Nanobody substitutions against a Saccharospirillum YgjP-like protein

The target is a YgjP-like metallopeptidase domain-containing protein from Saccharospirillum.

Target sequence: MTEVLNWRGEQIPIRRSKRKTLALHVRDGQVELRLPNRTRSAEVLAFVDSRSDWIHKVREHQRQRSEERPDFSQSAFCPLMDQQLQLLIRPGRRAQWHWQGDSLQLDVADIDKDNVHTLLADFYKTQARHILTQKTEQLLAARGWSDRLLDIRLRRTRTKWGHCTAEGRIQYNWLIMLAPERVVDYLVAHETAHLLHPHHGPAFWAEVNRSHTGWQAERRWLHENGHRLQL

Starting nanobody, numbered sequentially like the target: EVQLVESGGGLVQAGGSLRLSCAASGSDIGDFSNRWYRQAPGKQRELVASIYGDGITYYVDSVKGRFTISRDNAENTLYLQMNSLKPEDTAVYYCWDRSSSDSGRPYWGQGTQVTVSS

Co-folded model of the target and the binder:
Amino acid sequence: MTEVLNWRGEQIPIRRSKRKTLALHVRDGQVELRLPNRTRSAEVLAFVDSRSDWIHKVREHQRQRSEERPDFSQSAFCPLMDQQLQLLIRPGRRAQWHWQGDSLQLDVADIDKDNVHTLLADFYKTQARHILTQKTEQLLAARGWSDRLLDIRLRRTRTKWGHCTAEGRIQYNWLIMLAPERVVDYLVAHETAHLLHPHHGPAFWAEVNRSHTGWQAERRWLHENGHRLQL
Amino acid sequence: EVQLVESGGGLVQAGGSLRLSCAASGSDIGDFSNRWYRQAPGKQRELVASIYGDGITYYVDSVKGRFTISRDNAENTLYLQMNSLKPEDTAVYYCWDRSSSDSGRPYWGQGTQVTVSS
Repeated sequence: MTEVLNWRGEQIPIRRSKRKTLALHVRDGQVELRLPNRTRSAEVLAFVDSRSDWIHKVREHQRQRSEERPDFSQSAFCPLMDQQLQLLIRPGRRAQWHWQGDSLQLDVADIDKDNVHTLLADFYKTQARHILTQKTEQLLAARGWSDRLLDIRLRRTRTKWGHCTAEGRIQYNWLIMLAPERVVDYLVAHETAHLLHPHHGPAFWAEVNRSHTGWQAERRWLHENGHRLQL
Repeated sequence: EVQLVESGGGLVQAGGSLRLSCAASGSDIGDFSNRWYRQAPGKQRELVASIYGDGITYYVDSVKGRFTISRDNAENTLYLQMNSLKPEDTAVYYCWDRSSSDSGRPYWGQGTQVTVSS
């Protein structure tokens, strides 16, 4: 993807396709212009000009989110759901973490953002694997449909916190471990409800509500804060 | 056609051990999760242990530390090693598999009886 529109000193990526209309989308947190294959430059500029307030607001929002990203190599703490773990970072020959009580020790070859965040990712994946599995299976046992679960996987995505296939394979974004526990519980309720209800209709939300009363607040929290759950 | 055949049950004194096997045919063990369930007299069938596609395991609290689920993909067989058995473990044990190639239909074995005497 190499085509861009130069607009008011900025570059907007272009994706052309067999579509009939011009559109502005957000892809990977960035404004993207989607065009029919044959679109005149004057028409493109007029369209983008007419959307300038929207583009400005989206880019301001993305800039603010980027400035909120933590550098944990410079931090005294990292979250694990409702816990704040004291980070103890030191040089060492072997990259490893050691969790004891309220402290998380990180041994890294050189103390920098990349090394620290790589090791933290391993820590969070390990915790997510155990915690999300336990929460999922305990909920399903309490509801009586553990046999609908085909498999559990972890992944990192930019746009989704979880997914459930029609066959019953549940996928979780392990970065959810950075959120409050109530939000983690909501995510588990949401994805397990898909084992009965593949679509977000009234029956689906009734099932979510049976598993996690107050789910609306947790969904709002994720919408407002999900961008901060990054390494 | 998917078939699951359990073996290894029997009568054992409390504190003893048993190893259950589940031989599968018509489906490949290890593509997704595989599970052991049990059903005690007069009770609902309950999950005992699970092993997922990536090899991670889960155990219910009542068997954690005493039971070990494993599988051997070359033998297409699921195992449950049961140590430190208690009378409360007395049940019919079932293996479970769910193949996506058969429209996600679940398959159960016929069950193997485990009886733990005090």

Every structure and outcome here reflects how a structure prediction model sees the interface, and none is measured in the lab.

The first mutant puts F32Y, D54N and I56V into the starting nanobody and is predicted to diminish binding greatly. Originally, F32 in CDR1 rests against target L150 and R169, while in CDR2, D54 forms a salt bridge with target R129 and I56 lies against the same arginine. The mutant cannot be placed reliably on the target. Losing the negative charge beside R129 is a plausible cause, though the three substitutions cannot be separated. None is kept.

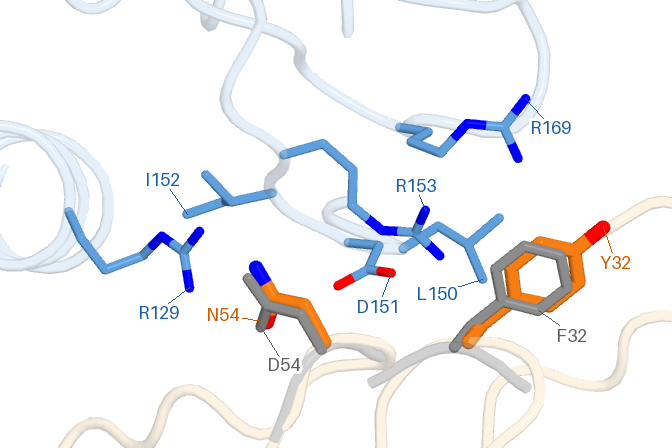
F32Y and D54N overlaid on the earlier pose near target R129, L150 and R169, with old side chains gray, new ones orange and target residues blue. The close-ups each come from a single predicted structure, whose polar contacts are dashed; some don't hold up in repeat predictions, and the text doesn't count them.

S33G, S50G and R98I together give a large predicted loss. Binder S33 hydrogen bonds to the backbone of target L150, and S50 grazes target E137. Binder R98, in CDR3, leans on L150 and bonds to the target backbone at R148 and E167. Neither glycine nor isoleucine offers side-chain hydrogen bonds, and glycine adds flexibility, either of which may explain why no dependable binding mode emerges.

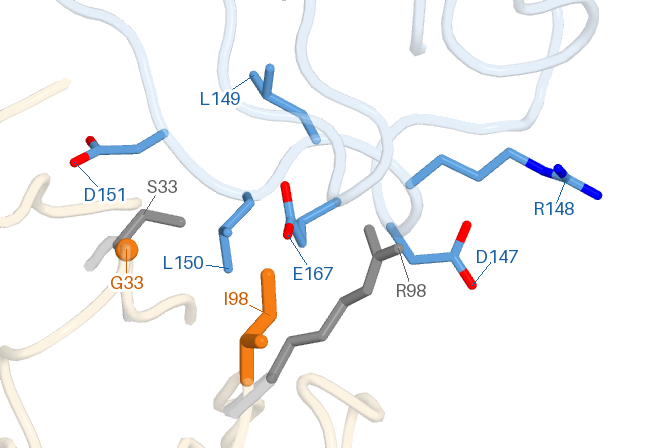
R98I and S33G superimposed on the earlier pose, beside target R148, L150 and E167.

With S33N, Y52W and G53N, predicted binding is about unchanged. Binder Y52 lies against target T133, D151 and I152 and hydrogen bonds to target E137. Tryptophan, also an aromatic hydrogen bond donor, preserves all of this and adds packing against target E137 and L149. The asparagines, however, give up the bonds that S33 and G53 make to target L150 and D151, and binder R35 loses its salt bridge to E137. Gains and losses may cancel, and the starting design remains the best so far.

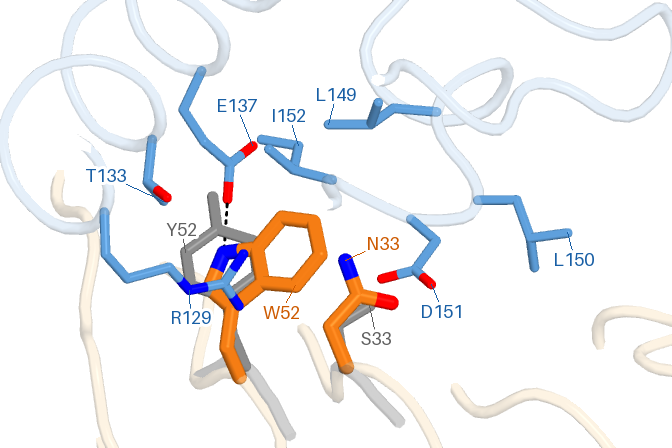
Y52W and S33N near target T133, E137 and L150, with the old binder aligned to the new pose.

D31G alone makes no clear difference to the score. Binder D31 only brushes target D151 and R153, and glycine makes no lasting contact. Nearby bonds reshuffle: binder S50 gains one to target E137, while binder Y37 loses one to target S146, and the backbones of S33 and G53 lose theirs to target L150 and D151. The aspartate appears dispensable, but the substitution is not adopted.

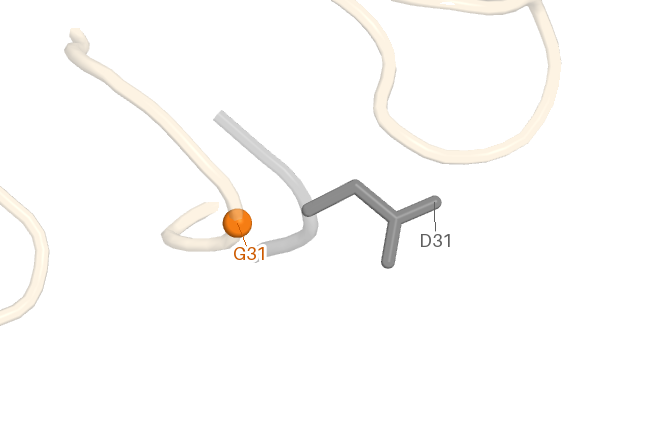
D31G, with no target residue near enough to be drawn.

The mutant combining F32W, D54E and S100N is far inferior by the score. Binder S100 has no stable contact to lose. Tryptophan enlarges the ring facing target L150 and R169, and glutamate lengthens the acid paired with target R129. A poorer fit at either site is possible, but the mutant's placement is too uncertain to tell.

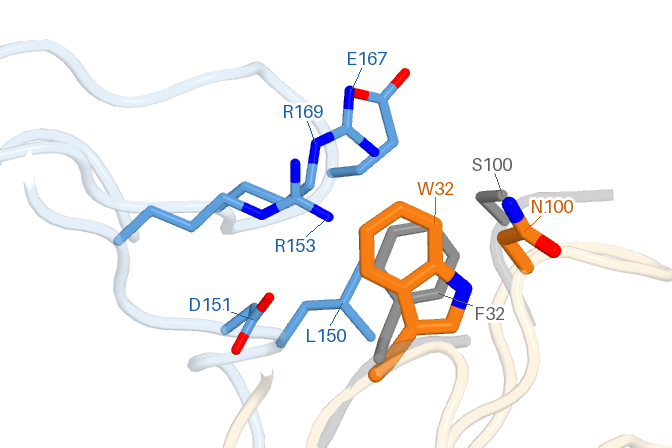
F32W and S100N, shown with target L150, E167 and R169.

R35F, Y52W and Y58D are predicted to diminish binding sharply. Binder R35 pairs with target E137 and bonds to the backbone of target L149, while binder Y58 covers T133, Q134 and E137 on a target helix. No convincing complex forms. Since Y52W is tolerated in an earlier combination, suspicion falls on the other two, which remove a positive charge and add a negative one near the acidic E137.

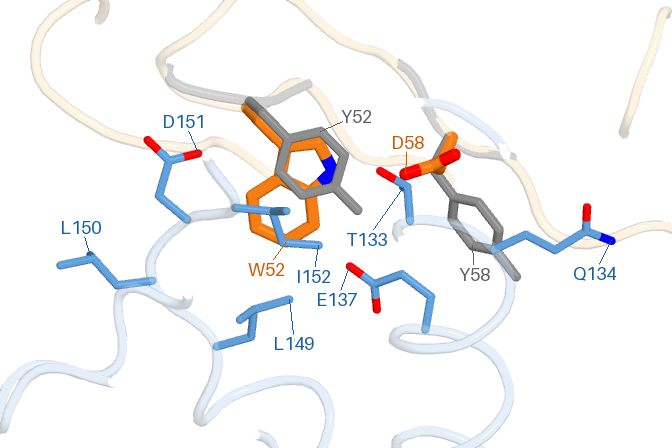
Y52W and Y58D placed on the earlier pose, next to target T133, Q134 and E137.

Y52N, G53A and R98M bring a large predicted loss. Asparagine lacks the ring that Y52 spreads over target T133, D151 and I152. Alanine restricts a backbone position that bonds to target D151, and methionine cannot reproduce the bonds from R98 to target R148 and E167. Any of these could matter, as the model finds no trustworthy arrangement.

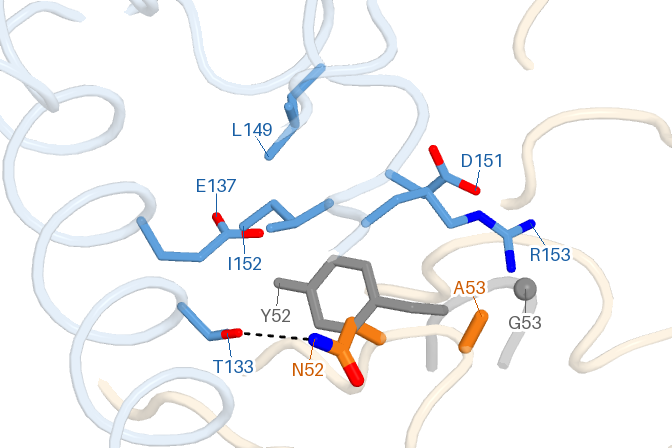
Y52N and G53A beside target T133, E137, D151 and I152.

For G53L, D54E and R98D, the score is again far inferior to that of the starting design. Leucine adds bulk beside target D151, and glutamate lengthens the partner of target R129. Aspartate reverses the charge at position 98, near the target acids D147 and E167, where repulsion is conceivable. Without a reliable pose, the cause stays open.

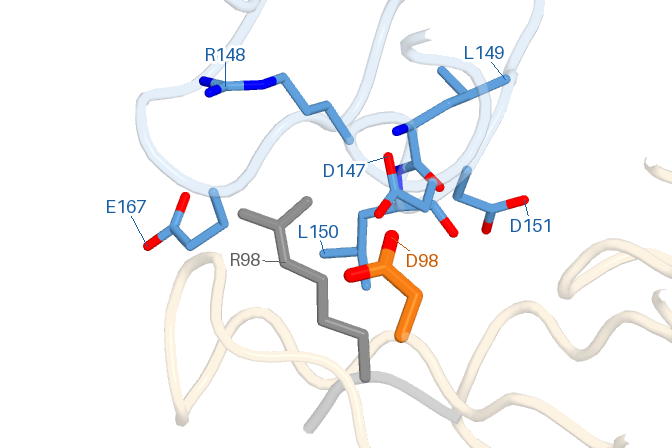
R98D overlaid on the earlier pose, among target D147, R148, L150 and E167.

R35K alone is predicted to boost binding. Lysine retains the salt bridge to target E137 but drops arginine's contacts with target L149. Around it, binder S50 gains a hydrogen bond to E137, Y52 closes against E137, and framework L47 meets target S146. Some contacts go, including the bonds from binder Y37 to S146 and from G53 to target D151. The slimmer cation may let its neighbors settle around the glutamate while still balancing its charge. This mutant becomes the best design so far, and K35 is carried forward.

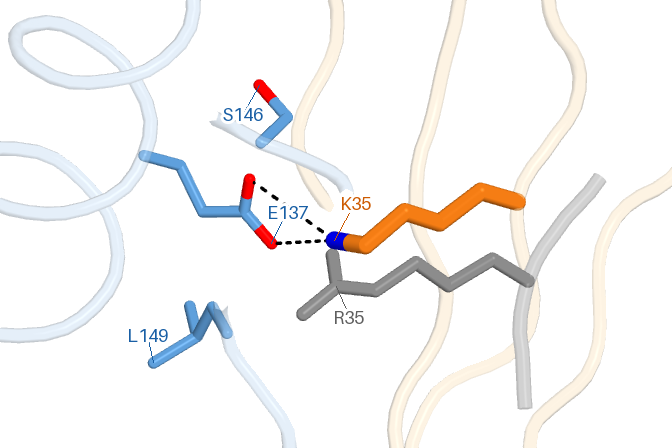
R35K with target E137, S146 and L149.

Adding F32Y to the R35K design leaves predicted binding essentially level. Both rings lie against target L150, and the added hydroxyl finds no bonding partner. This tolerance suggests that the first mutant's loss owes more to its CDR2 substitutions, although the background differs. The best design so far keeps F32.

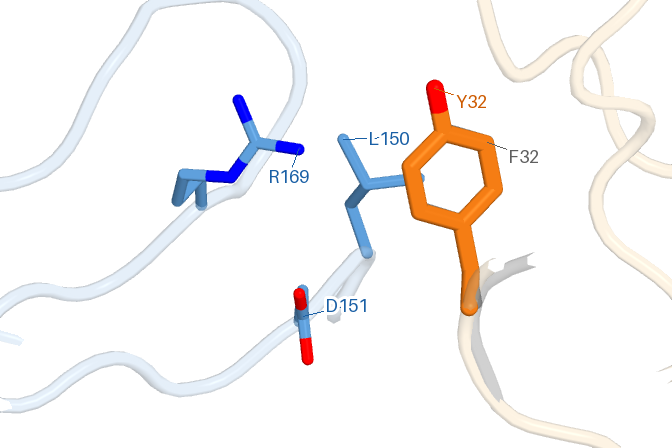
F32Y near target L150, D151 and R169.

Y58W produces a large predicted loss. Tyrosine lies along target Q134, E137 and Q138. Tryptophan trades Q138 for target T133 and hydrogen bonds to Q134, while the backbone of binder T57 loses its own bond to Q134. The larger ring may disturb how this edge of CDR2 meets the helix, but the contacts alone do not explain so large a drop.

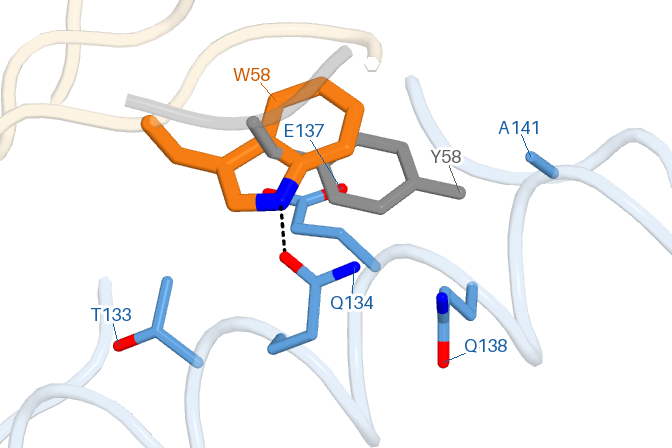
Y58W against target T133, Q134, E137 and Q138.

The mutant with F32D, Y52H and I56K is far inferior by the score. It replaces the ring on target L150 with an acid, shrinks the ring on target T133, E137 and I152, and puts a cation where isoleucine touches target R129 and T133. Lost nonpolar contact and repulsion from R129 are both plausible reasons that the binder finds no settled position.

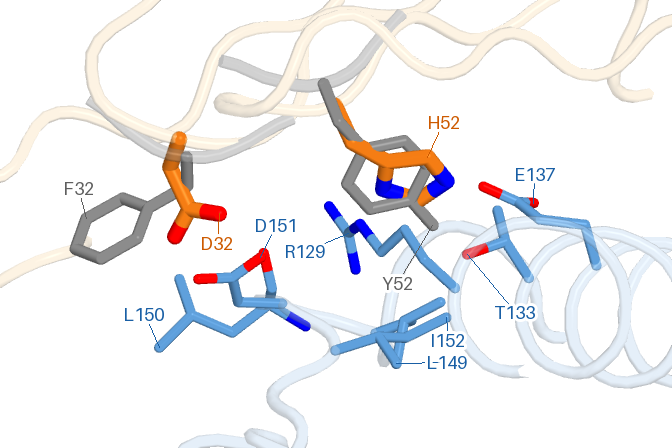
Y52H and F32D superimposed on the earlier pose, near target T133, E137, L150 and I152.

F32Y, D54Q and W96F are predicted to diminish binding substantially. Y32 touches target L150 and D151, and F96 meets target D147 as the tryptophan does. Q54 still lies against target R129, but the salt bridge is gone. As F32Y alone is neutral, the lost charge or the smaller ring at 96 is the likelier cause. Every mutant that replaces D54 fares badly, even with glutamate, so both length and charge may count, although none changes D54 alone.

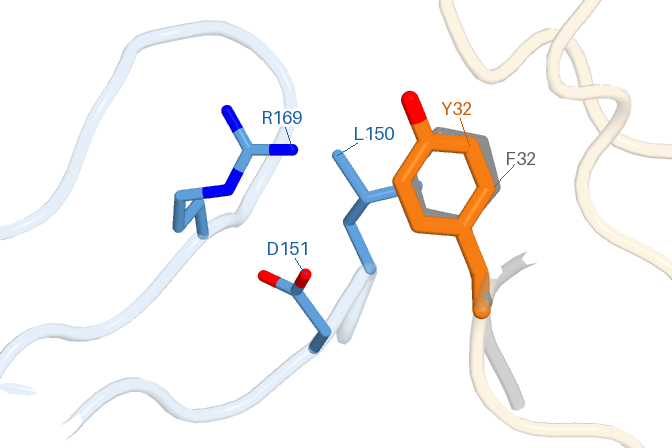
F32Y in this mutant, alongside target L150, D151 and R169.

The single substitution Y52E gives a large predicted loss. Tyrosine covers target T133, E137 and I152 and hydrogen bonds to E137. Glutamate removes the ring and brings a negative charge toward the target acids E137 and D151, and no credible complex results. Together with the tryptophan, asparagine and histidine mutants, this suggests that the site prefers a large aromatic residue that can donate a hydrogen bond.

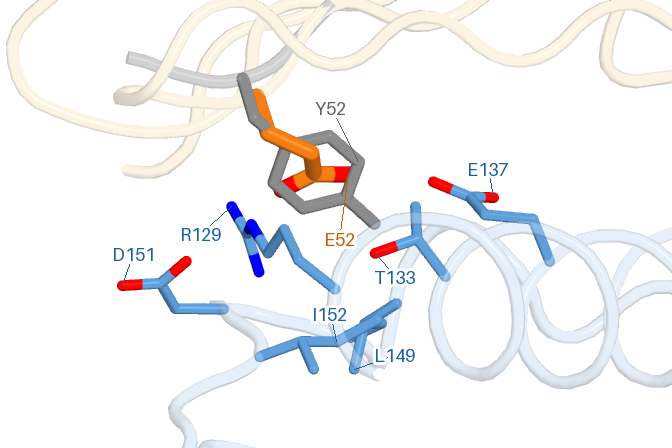
Y52E placed on the earlier pose, beside target T133, E137, D151 and I152.

By the score, Y58L is greatly inferior to the best design so far. The nanobody adopts a different pose, in which L58 touches target H212 rather than Q134, E137 and Q138. Leucine may lack the flat surface needed to lie along that helix. Because tryptophan also scores poorly, the preference seems specific to tyrosine's shape or hydroxyl.

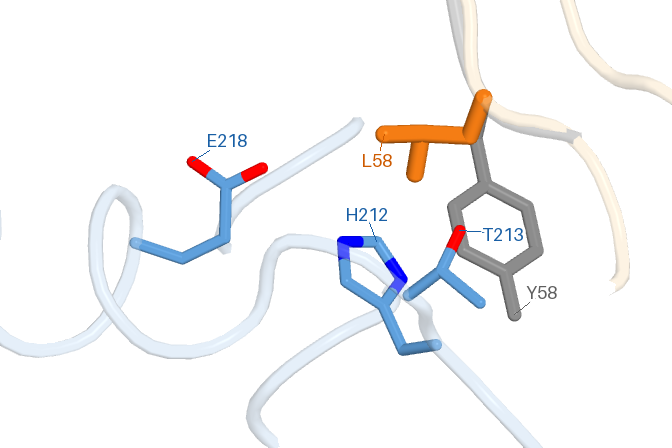
Y58L near target H212, T213 and E218, with the old binder aligned to the new pose.

D31Y, F32Y and R98S, added to the R35K design, yield a predicted gain. Position 31 still makes no lasting contact, while Y32 reaches target D151 and R169 as well as L150. Serine gives up arginine's bonds to the target backbone at R148 and E167 but stays against L150. Binder W96 now also meets L150, and framework W108 meets target D147. A small residue at 98 may let these tryptophans approach, though no single substitution can be credited. All three are carried forward in the new best design so far.

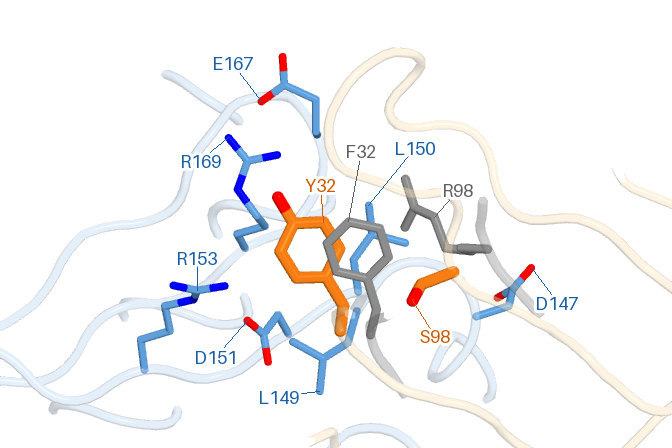
F32Y and R98S with target D147, L150, D151 and R169.

On that background, S33A, K35L and S98E are predicted to diminish binding greatly. Alanine removes the hydroxyl that bonds to the backbone of target L150, leucine removes the salt bridge to target E137, and glutamate puts a longer, charged side chain against L150. The mutant has no reliable placement, any of the three may contribute, and none is kept.

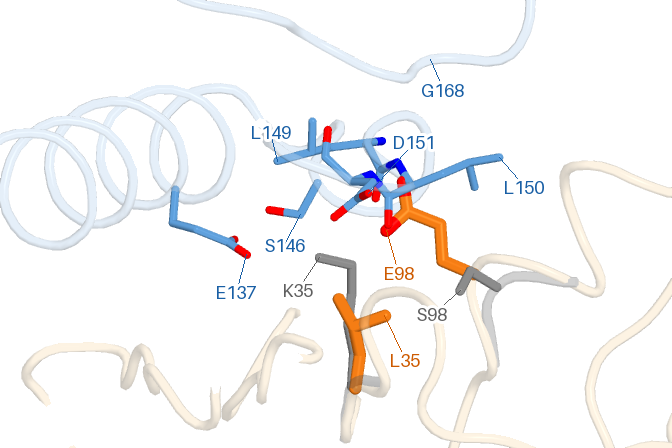
S98E and K35L overlaid on the earlier pose, near target E137, L149 and L150.

The best design overall carries D31Y, F32Y, R35K and R98S. It is superior to the starting nanobody by the score, and its interface is predicted with confidence.

Final sequence: EVQLVESGGGLVQAGGSLRLSCAASGSDIGYYSNKWYRQAPGKQRELVASIYGDGITYYVDSVKGRFTISRDNAENTLYLQMNSLKPEDTAVYYCWDSSSSDSGRPYWGQGTQVTVSS

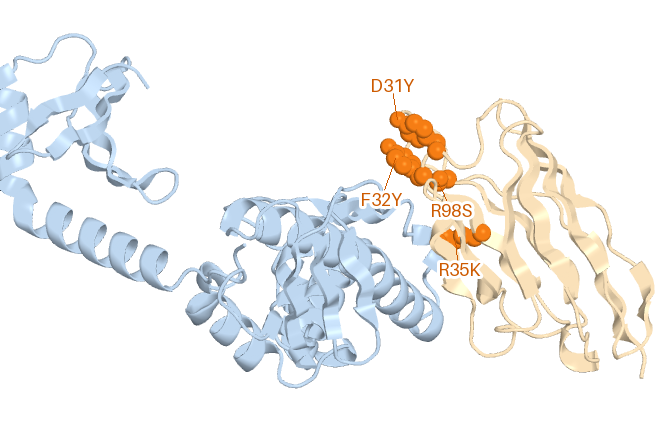
The whole final complex, with the target pale blue, the binder pale orange and side chains that differ from the start as orange spheres.

The predictions favor a binder that surrounds target E137 with a positive charge and hydrogen bond donors. Lysine is preferred to arginine at binder position 35, supported by S50 and a large aromatic donor at 52. Along the same target helix, they favor tyrosine at 58 against Q134, E137 and Q138. Aspartate at 54 and isoleucine at 56 appear to suit target R129, although that evidence comes only from combined substitutions.

Around target L150 and D147, the favored surface is largely aromatic: tyrosine or phenylalanine at binder position 32, plus Y37, W96 and W108. Binder S33 supplies a hydrogen bond to the target backbone, and serine is suitable at 98, at least alongside Y31 and Y32. The predictions argue most directly against glutamate at 52 and leucine or tryptophan at 58. With less certainty, they also discourage a nonpolar residue at 35, any of the tested replacements for D54, and new acids at 32, 58 or 98 facing this already acidic patch.